Engineer: The target is a maltose acetyltransferase domain-containing protein from Akkermansia muciniphila.

Target sequence: MRDEAEDFLETAHPDALRQIARARELTREYYFSAYSDTRRRSEILRELLGGIGDNVMIDTPFHCDYGKNIFLGNNVVINMNCILVDNAPIRIGSQVLIASNVQIYTASHPVLPQERLVTGWKKGKGTFFRPYALPIEIEDQV

Starting minibinder: MIRLRRDREDPTRFVVTDPDGLEYIFDPNGQPIHMPDGNLEVRLAPDPSGALAYFQIINHPYRRR

A model of the two together, with the target as the first chain:
């Protein structure tokens, strides 16, 4: 019998699934990398993120969906166990400190039921809620 | 776009701007000073060092007048 979760993933947009899968591979490698391996750690972040400036420290674990929708400026610290859900762009400027265990979610569901339901949604597999995403910018020196 | 910044006149304060330009203003401890009649539910707090320790946004796109 086919797993419902597997069917759902197979019907999702293939490009999004490949990006998520790659991000999971990169964040896993980053988690297990030696802190002294600064070249490889930097290479991972440059491939994972949409943009990264100078003097950026991201501690582990670090979680995201795509990575490519995350853009960091200069002199940024993201402490351990942060989760950036980047269904839409997350832009963090320069001279920003993010403490441990911070979650930044671009995706959300409306609170009111009538706002959550997709107009014209047809019954079938998967979710009948319409998630929405808005870009988030954290400006310099926050 | 949702923007989080420090207030330009009092940098100890935080300002969150919704996509329509409405400003939600918070004191240095993350307590609300001004909450406009907009579509965002916003909570934030810094830790004692000033780093962003909590930031939660829920947007209600159909509430806006």
């Amino acid at each position: 019998m086919r797993d419902e979760a597997e069917d759902f993933l197979e019907t999702a947009h293939p490009d999004a699934l490949r990006q998520i899968a790659r991000a999971r591979e990169l964040t896993r490698e980053y988690y297990f990398s030696a802190y002294s391996d600064t070249r490889r750690r930097s290479e991972i972040l440059r491939e994972l993120l949409g943009g990264i400036g100078d003097n950026v420290m991201i501690d582990t674990p670090f979680h995201c969906d795509y990575g490519k929708n995350i853009f960091l400026g200069n002199n940024v610290v993201i402490n351990m166990n942060c989760i950036l859900v980047d269904n839409a762009p997350i832009r963090i400027g320069s001279q920003v400190l993010i403490a441990s265990n911070v979650q930044i979610y671009t995706a959300s569901h409306p609170v009111l039921p009538q706002e959550r339901l997709v107009t014209g949604w047809k019954k079938g597999k998967g979710t009948f809620f319409r998630p929405y995403a808005l870009p988030i910018e954290i400006e310099d020196q926050v | 776009m949702i923007r989080l910044r420090r207030d330009r006149e009092d940098p100890t304060r935080f300002v969150v701007t919704d996509p329509d330009g409405l400003e939600y203003i918070f004191d240095p401890n993350g307590q609300p000073i001004h909450m406009p009649d907009g579509n965002l539910e916003v909570r934030l707090a810094p830790d004692p060092s000033g780093a962003l320790a909590y930031f939660q946004i829920i947007n209600h796109p159909y509430r806006r007048r």

Analyst: All structures and binding effects here are computed predictions, not measurements.

Engineer: What happens on mutating binder arginine 5 to tyrosine and arginine 6 to tyrosine?

Analyst: In the binder's first strand, Arg5 lies against target Glu139, while Arg6 touches Val142 and hydrogen-bonds to the Gln141 backbone. The design ranks lower, with no reliable placement on the target. Losing positive charge near Glu139 may contribute.

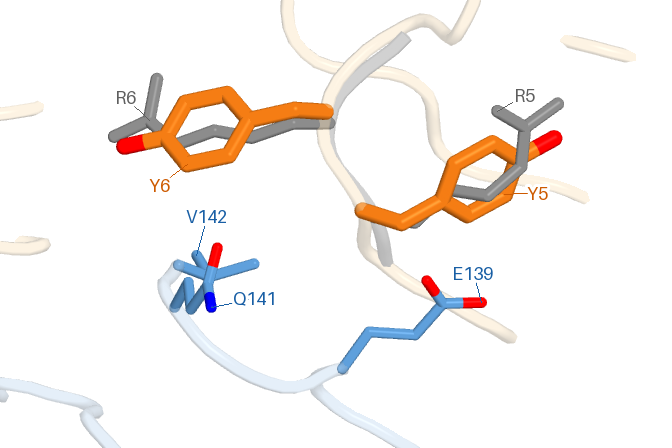
Arginines 5 and 6 to tyrosine near target Glu139, Gln141 and Val142, with old side chains gray, new ones orange and target residues blue. In every panel, a dashed line is a polar contact in that particular model; the text goes by what most predictions agree on, which may be fewer bonds.

Engineer: And methionine 1 to phenylalanine with arginine 3 to glutamine?

Analyst: Met1 rests on target Pro135 and Glu137, and Arg3 forms a salt bridge with that glutamate. The mutations are predicted to weaken binding. Phe1 keeps the same partners, but Gln3 offers a neutral hydrogen bond, probably a poor substitute for the charge pair.

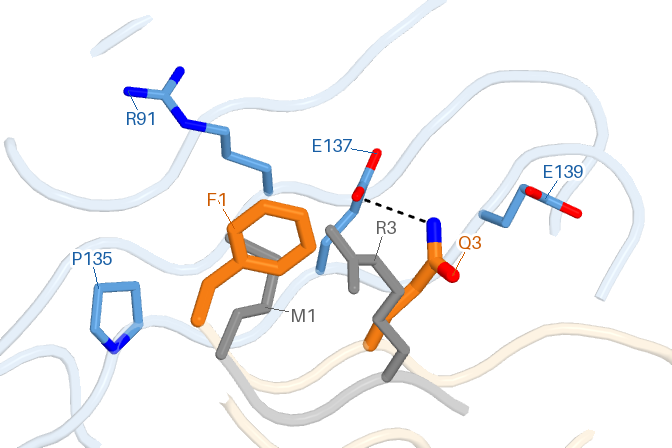
Methionine 1 to phenylalanine and arginine 3 to glutamine, near target Pro135, Glu137 and Glu139.

Engineer: What about arginine 5 to tyrosine with leucine 52 to arginine?

Analyst: Arg5 touches target Glu139. Leu52, in the binder's fifth strand, makes backbone hydrogen bonds with target Leu97 and Ala99 and contacts Ile98. This design is inferior by the score. Tyr5 still meets Glu139, but Arg52 only grazes Ala99, and binder Phe55 now engages target Val102 and Gln103. A charge may suit this hydrophobic site poorly.

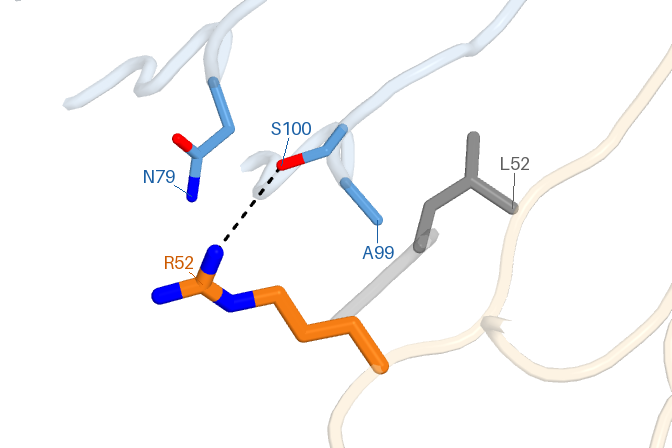
Leucine 52 to arginine near target Asn79, Ala99 and Ser100, with the old binder overlaid on the new pose.

Engineer: How do alanine 51 to glycine and tyrosine 62 to isoleucine fare?

Analyst: Ala51 sits against target Leu97, and Tyr62, in a loop, against Glu115. The modelled interface deteriorates. Ile62 reaches target Pro110 as well as Glu115, but Gly51 merely brushes Leu97 and Val142. Glycine removes a methyl group and may loosen the strand.

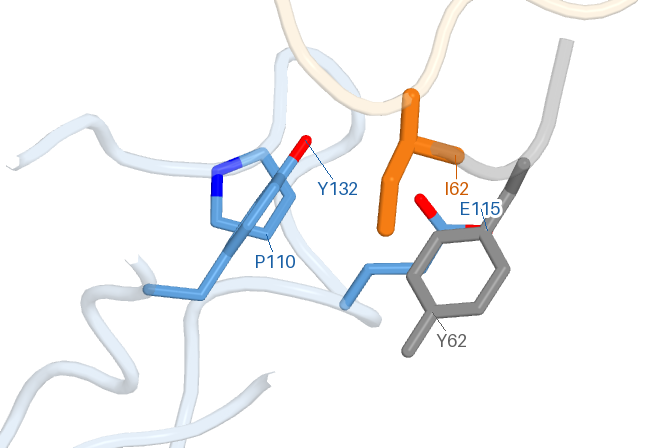
Tyrosine 62 to isoleucine, near target Pro110, Glu115 and Tyr132.

Engineer: Suppose we take leucine 52 to phenylalanine and asparagine 59 to aspartate?

Analyst: Leu52 pairs with the backbone of target Leu97 and Ala99, and Asn59 touches Leu134. The change is predicted to impair binding. Asp59 adds a backbone hydrogen bond to target Tyr132. Phe52 contacts Leu97, Ile98 and Val142 but loses the backbone pairing, perhaps because its ring holds the strands apart.

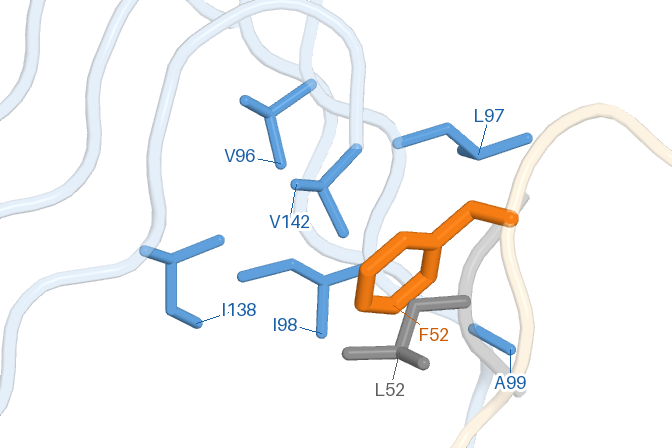
Leucine 52 to phenylalanine, near target Leu97, Ile98, Ala99 and Val142.

Engineer: What of arginine 6 to isoleucine and proline 19 to alanine?

Analyst: Arg6 engages target Gln141 and Val142, while Pro19, in a loop, leans on Leu134. The design ranks lower, and its pose is uncertain. Isoleucine's side chain cannot hydrogen-bond and alanine is less rigid than proline, so either could be responsible.

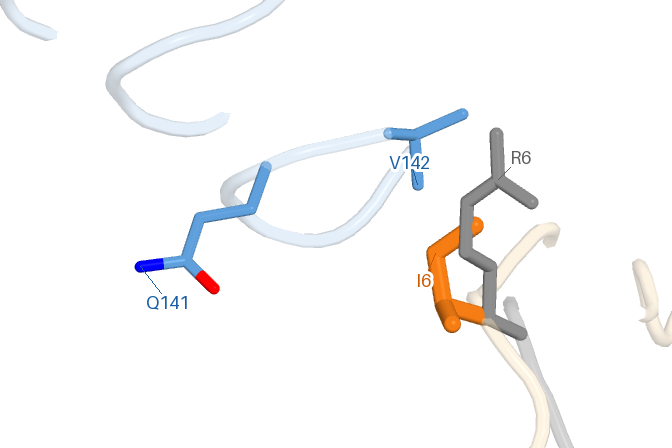
Arginine 6 to isoleucine, near target Gln141 and Val142.

Engineer: And proline 48 to glutamate with tyrosine 54 to histidine?

Analyst: Pro48, in a loop, has no lasting target contact, and Tyr54, in the fifth strand, only skims target Val102. This design is superior by the score and becomes the parent sequence. Glu48 stays clear of the target and His54 still skims Val102, so contacts do not explain the gain.

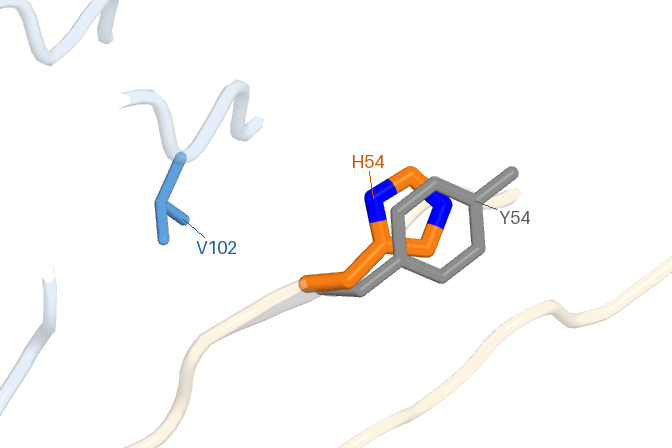
Tyrosine 54 to histidine, beside target Val102.

Engineer: How about isoleucine 2 to methionine and phenylalanine 14 to valine?

Analyst: Ile2 touches target Leu134 and pairs with the backbone of Pro135 and Glu137. Phe14, in the second strand, grazes Val142. The design ranks far lower, without a dependable pose. Methionine may support the strand less well, or shrinking Phe14 may destabilize the binder's fold.

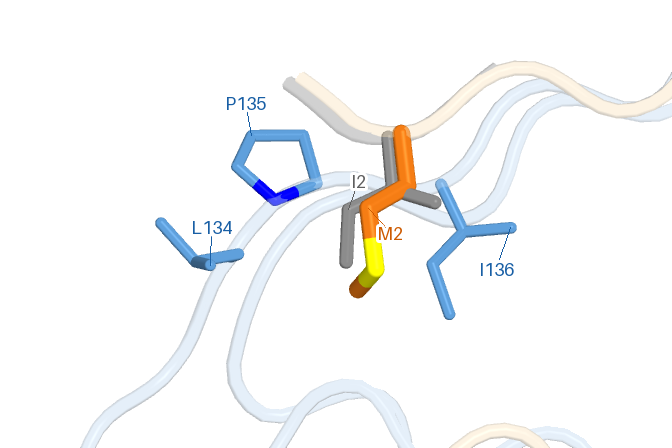
Isoleucine 2 to methionine, near target Leu134, Pro135 and Ile136.

Engineer: What do arginine 5 to isoleucine and proline 19 to phenylalanine do?

Analyst: Arg5 lies against target Glu139, and Pro19 against Leu134. The mutations are predicted to weaken binding greatly, and the binder cannot be placed reliably. Lost charge or an altered loop could be the cause. Every design replacing either residue so far has fallen back, though always with another mutation present.

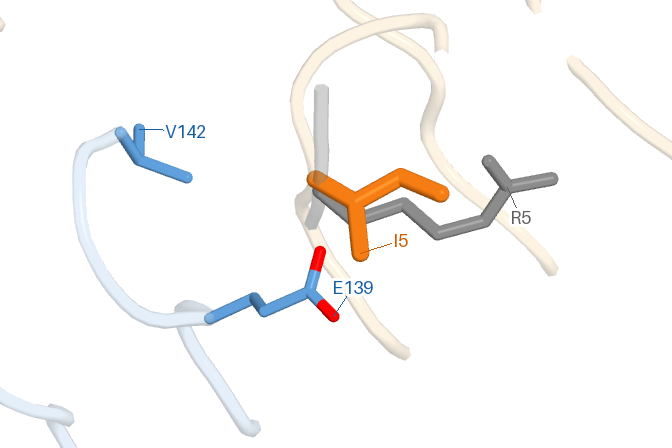
Arginine 5 to isoleucine, near target Glu139 and Val142.

Engineer: And alanine 51 to tyrosine with isoleucine 57 to valine?

Analyst: In this parent sequence, Ala51 touches target Leu97 and Ala99, while Ile57 has no consistent target partner. The modelled interface deteriorates. Tyr51 keeps only Leu97, and Val57 remains unengaged. Binder Arg3 loses its salt bridge to Glu139, and Arg6 its bond to Gln141, suggesting that the larger ring may disturb the seating.

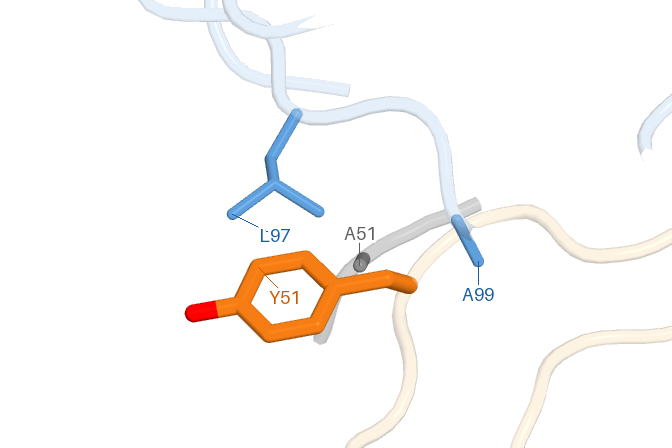
Alanine 51 to tyrosine, beside target Leu97 and Ala99.

Engineer: What about alanine 51 to phenylalanine and leucine 52 to tryptophan?

Analyst: Both residues meet target Leu97 and Ala99, Ala51 by packing and Leu52 through backbone hydrogen bonds. The design is inferior by the score. The binder shifts and those bonds disappear, leaving Phe51 faintly touching its old partners and Val142, and Trp52 brushing Val102. The rings are probably too bulky together.

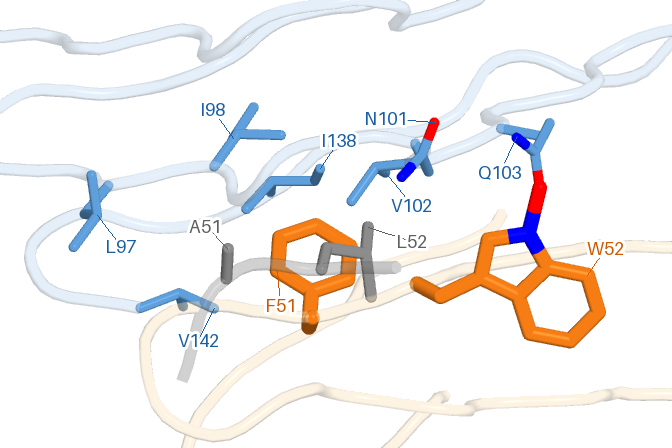
Alanine 51 to phenylalanine and leucine 52 to tryptophan near target Leu97, Ile98, Val102 and Val142, with the old binder overlaid on the new pose.

Engineer: How do leucine 52 to valine and asparagine 59 to histidine compare?

Analyst: Leu52 pairs with target Leu97 and Ala99. Asn59 touches Leu134 and here makes a backbone hydrogen bond to Ser108. The design ranks much lower. Val52 preserves the pairing, while His59 keeps Leu134 and trades Ser108 for Tyr132. Valine may be too short, or that trade costly, but the contacts do not account for so large a drop.

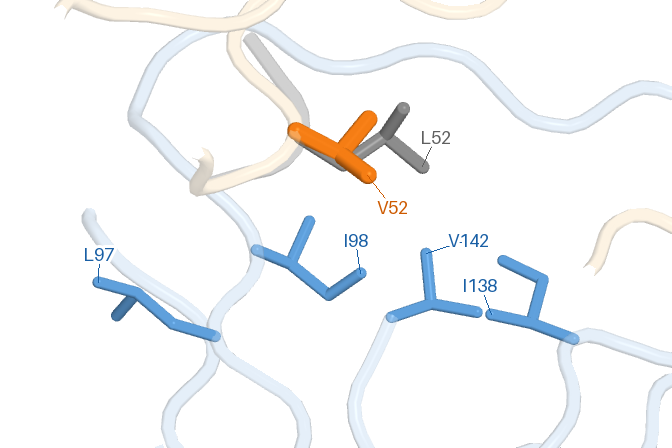
Leucine 52 to valine, near target Leu97, Ile98, Ile138 and Val142.

Engineer: And arginine 8 to asparagine with aspartate 47 to glutamate?

Analyst: Arg8, in a loop, forms a salt bridge with target Glu139, and Asp47, in the fourth strand, hardly reaches Ala99. The mutations are predicted to impair binding. Glu47 settles against Ala99, but Asn8 loses touch with the target. The missing charge pair likely outweighs the added packing.

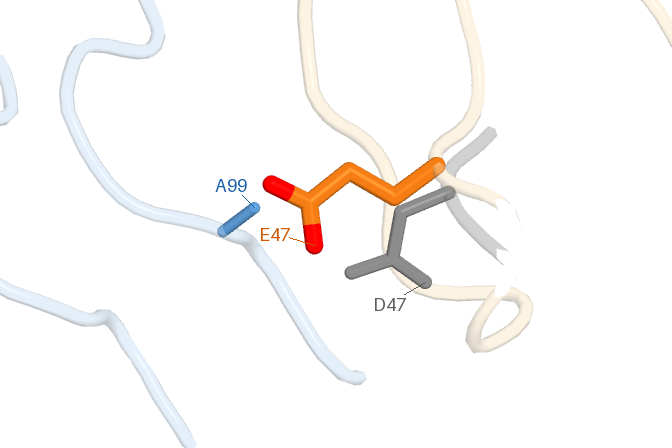
Aspartate 47 to glutamate, beside target Ala99.

Engineer: What follows from proline 61 to tryptophan and tyrosine 62 to isoleucine?

Analyst: Neither loop residue holds a stable target contact in this parent sequence. The design ranks lower, although Trp61 now meets target Pro110 and Tyr132, and Ile62 meets Val111. These contacts do not explain the loss; removing proline might loosen the loop.

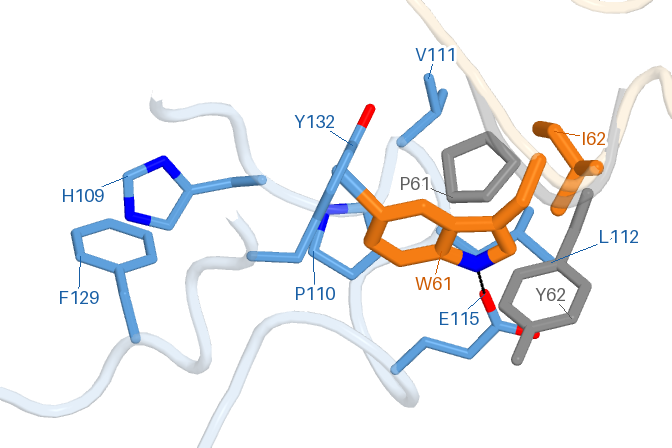
Proline 61 to tryptophan and tyrosine 62 to isoleucine, near target Pro110, Val111 and Tyr132.

Engineer: How about leucine 52 to isoleucine and tyrosine 62 to histidine?

Analyst: Leu52 pairs with the backbone of target Leu97 and Ala99, and Tyr62 has no regular partner. The modelled interface improves, making this the parent sequence. Ile52 keeps the pairing and nestles against target Ile98, Ile138 and Val142, while His62 stays unengaged. That hydrophobic packing may help, but neither mutation is tested alone.

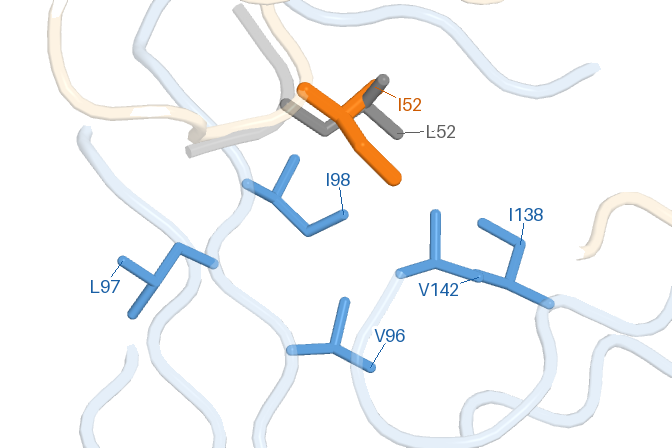
Leucine 52 to isoleucine, near target Leu97, Ile98, Ile138 and Val142.

Engineer: And proline 46 to phenylalanine with isoleucine 52 to leucine?

Analyst: Pro46, in the fourth strand, makes no persistent target contact. Ile52 has the backbone pairing plus target Ile98, Ile138 and Val142. The design is predicted to strengthen binding and becomes the parent sequence. Leu52 retains only the pairing, and binder Arg6 leaves Val142, but Phe46 now rests on that valine. The ring plausibly covers this hydrophobic spot, though its effect is not isolated.

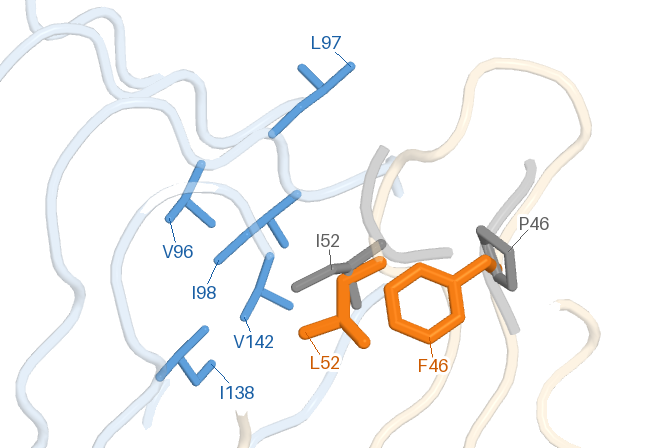
Proline 46 to phenylalanine and isoleucine 52 to leucine, near target Leu97, Ile98, Ile138 and Val142.

Engineer: Which design is best overall?

Analyst: This last one, which ranks far above the start and has a confidently modelled interface. It carries proline 46 to phenylalanine, proline 48 to glutamate, tyrosine 54 to histidine and tyrosine 62 to histidine.

Final sequence: MIRLRRDREDPTRFVVTDPDGLEYIFDPNGQPIHMPDGNLEVRLAFDESGALAHFQIINHPHRRR

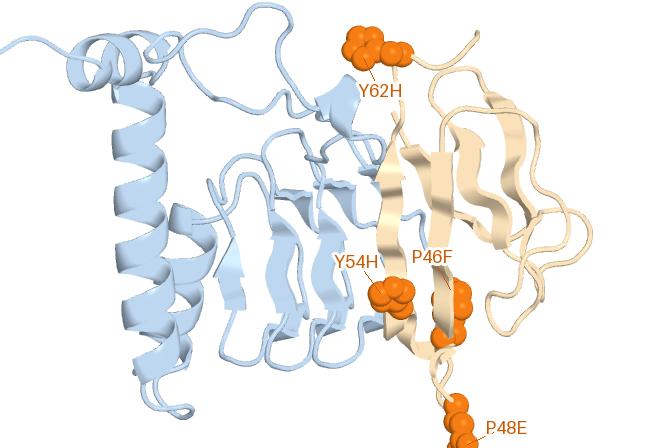
The whole final complex, with the target pale blue, the binder pale orange and side chains that differ from the start as orange spheres.

Engineer: What does this target want from a binder?

Analyst: The predictions favor backbone pairing at two sites: binder Ile2 and Leu4 along target Pro135, Glu137 and Glu139, and binder position 52 with target Leu97 and Ala99. They favor arginines at 3, 5, 6 and 8, facing target Glu137, Glu139 and Gln141. Hydrophobic Leu4, Phe14, Phe46 and Phe55 cover target Ile138 and Val142, while Pro19 and Asn59 rest on Leu134.

Position 51 does best with alanine, and 52 with leucine or isoleucine. Avoid aromatic rings at either, charge at 52, and removal of those arginines, and do not assume extra loop contacts around 61 and 62 will help. Since mutations come in pairs, each single-position preference remains an inference.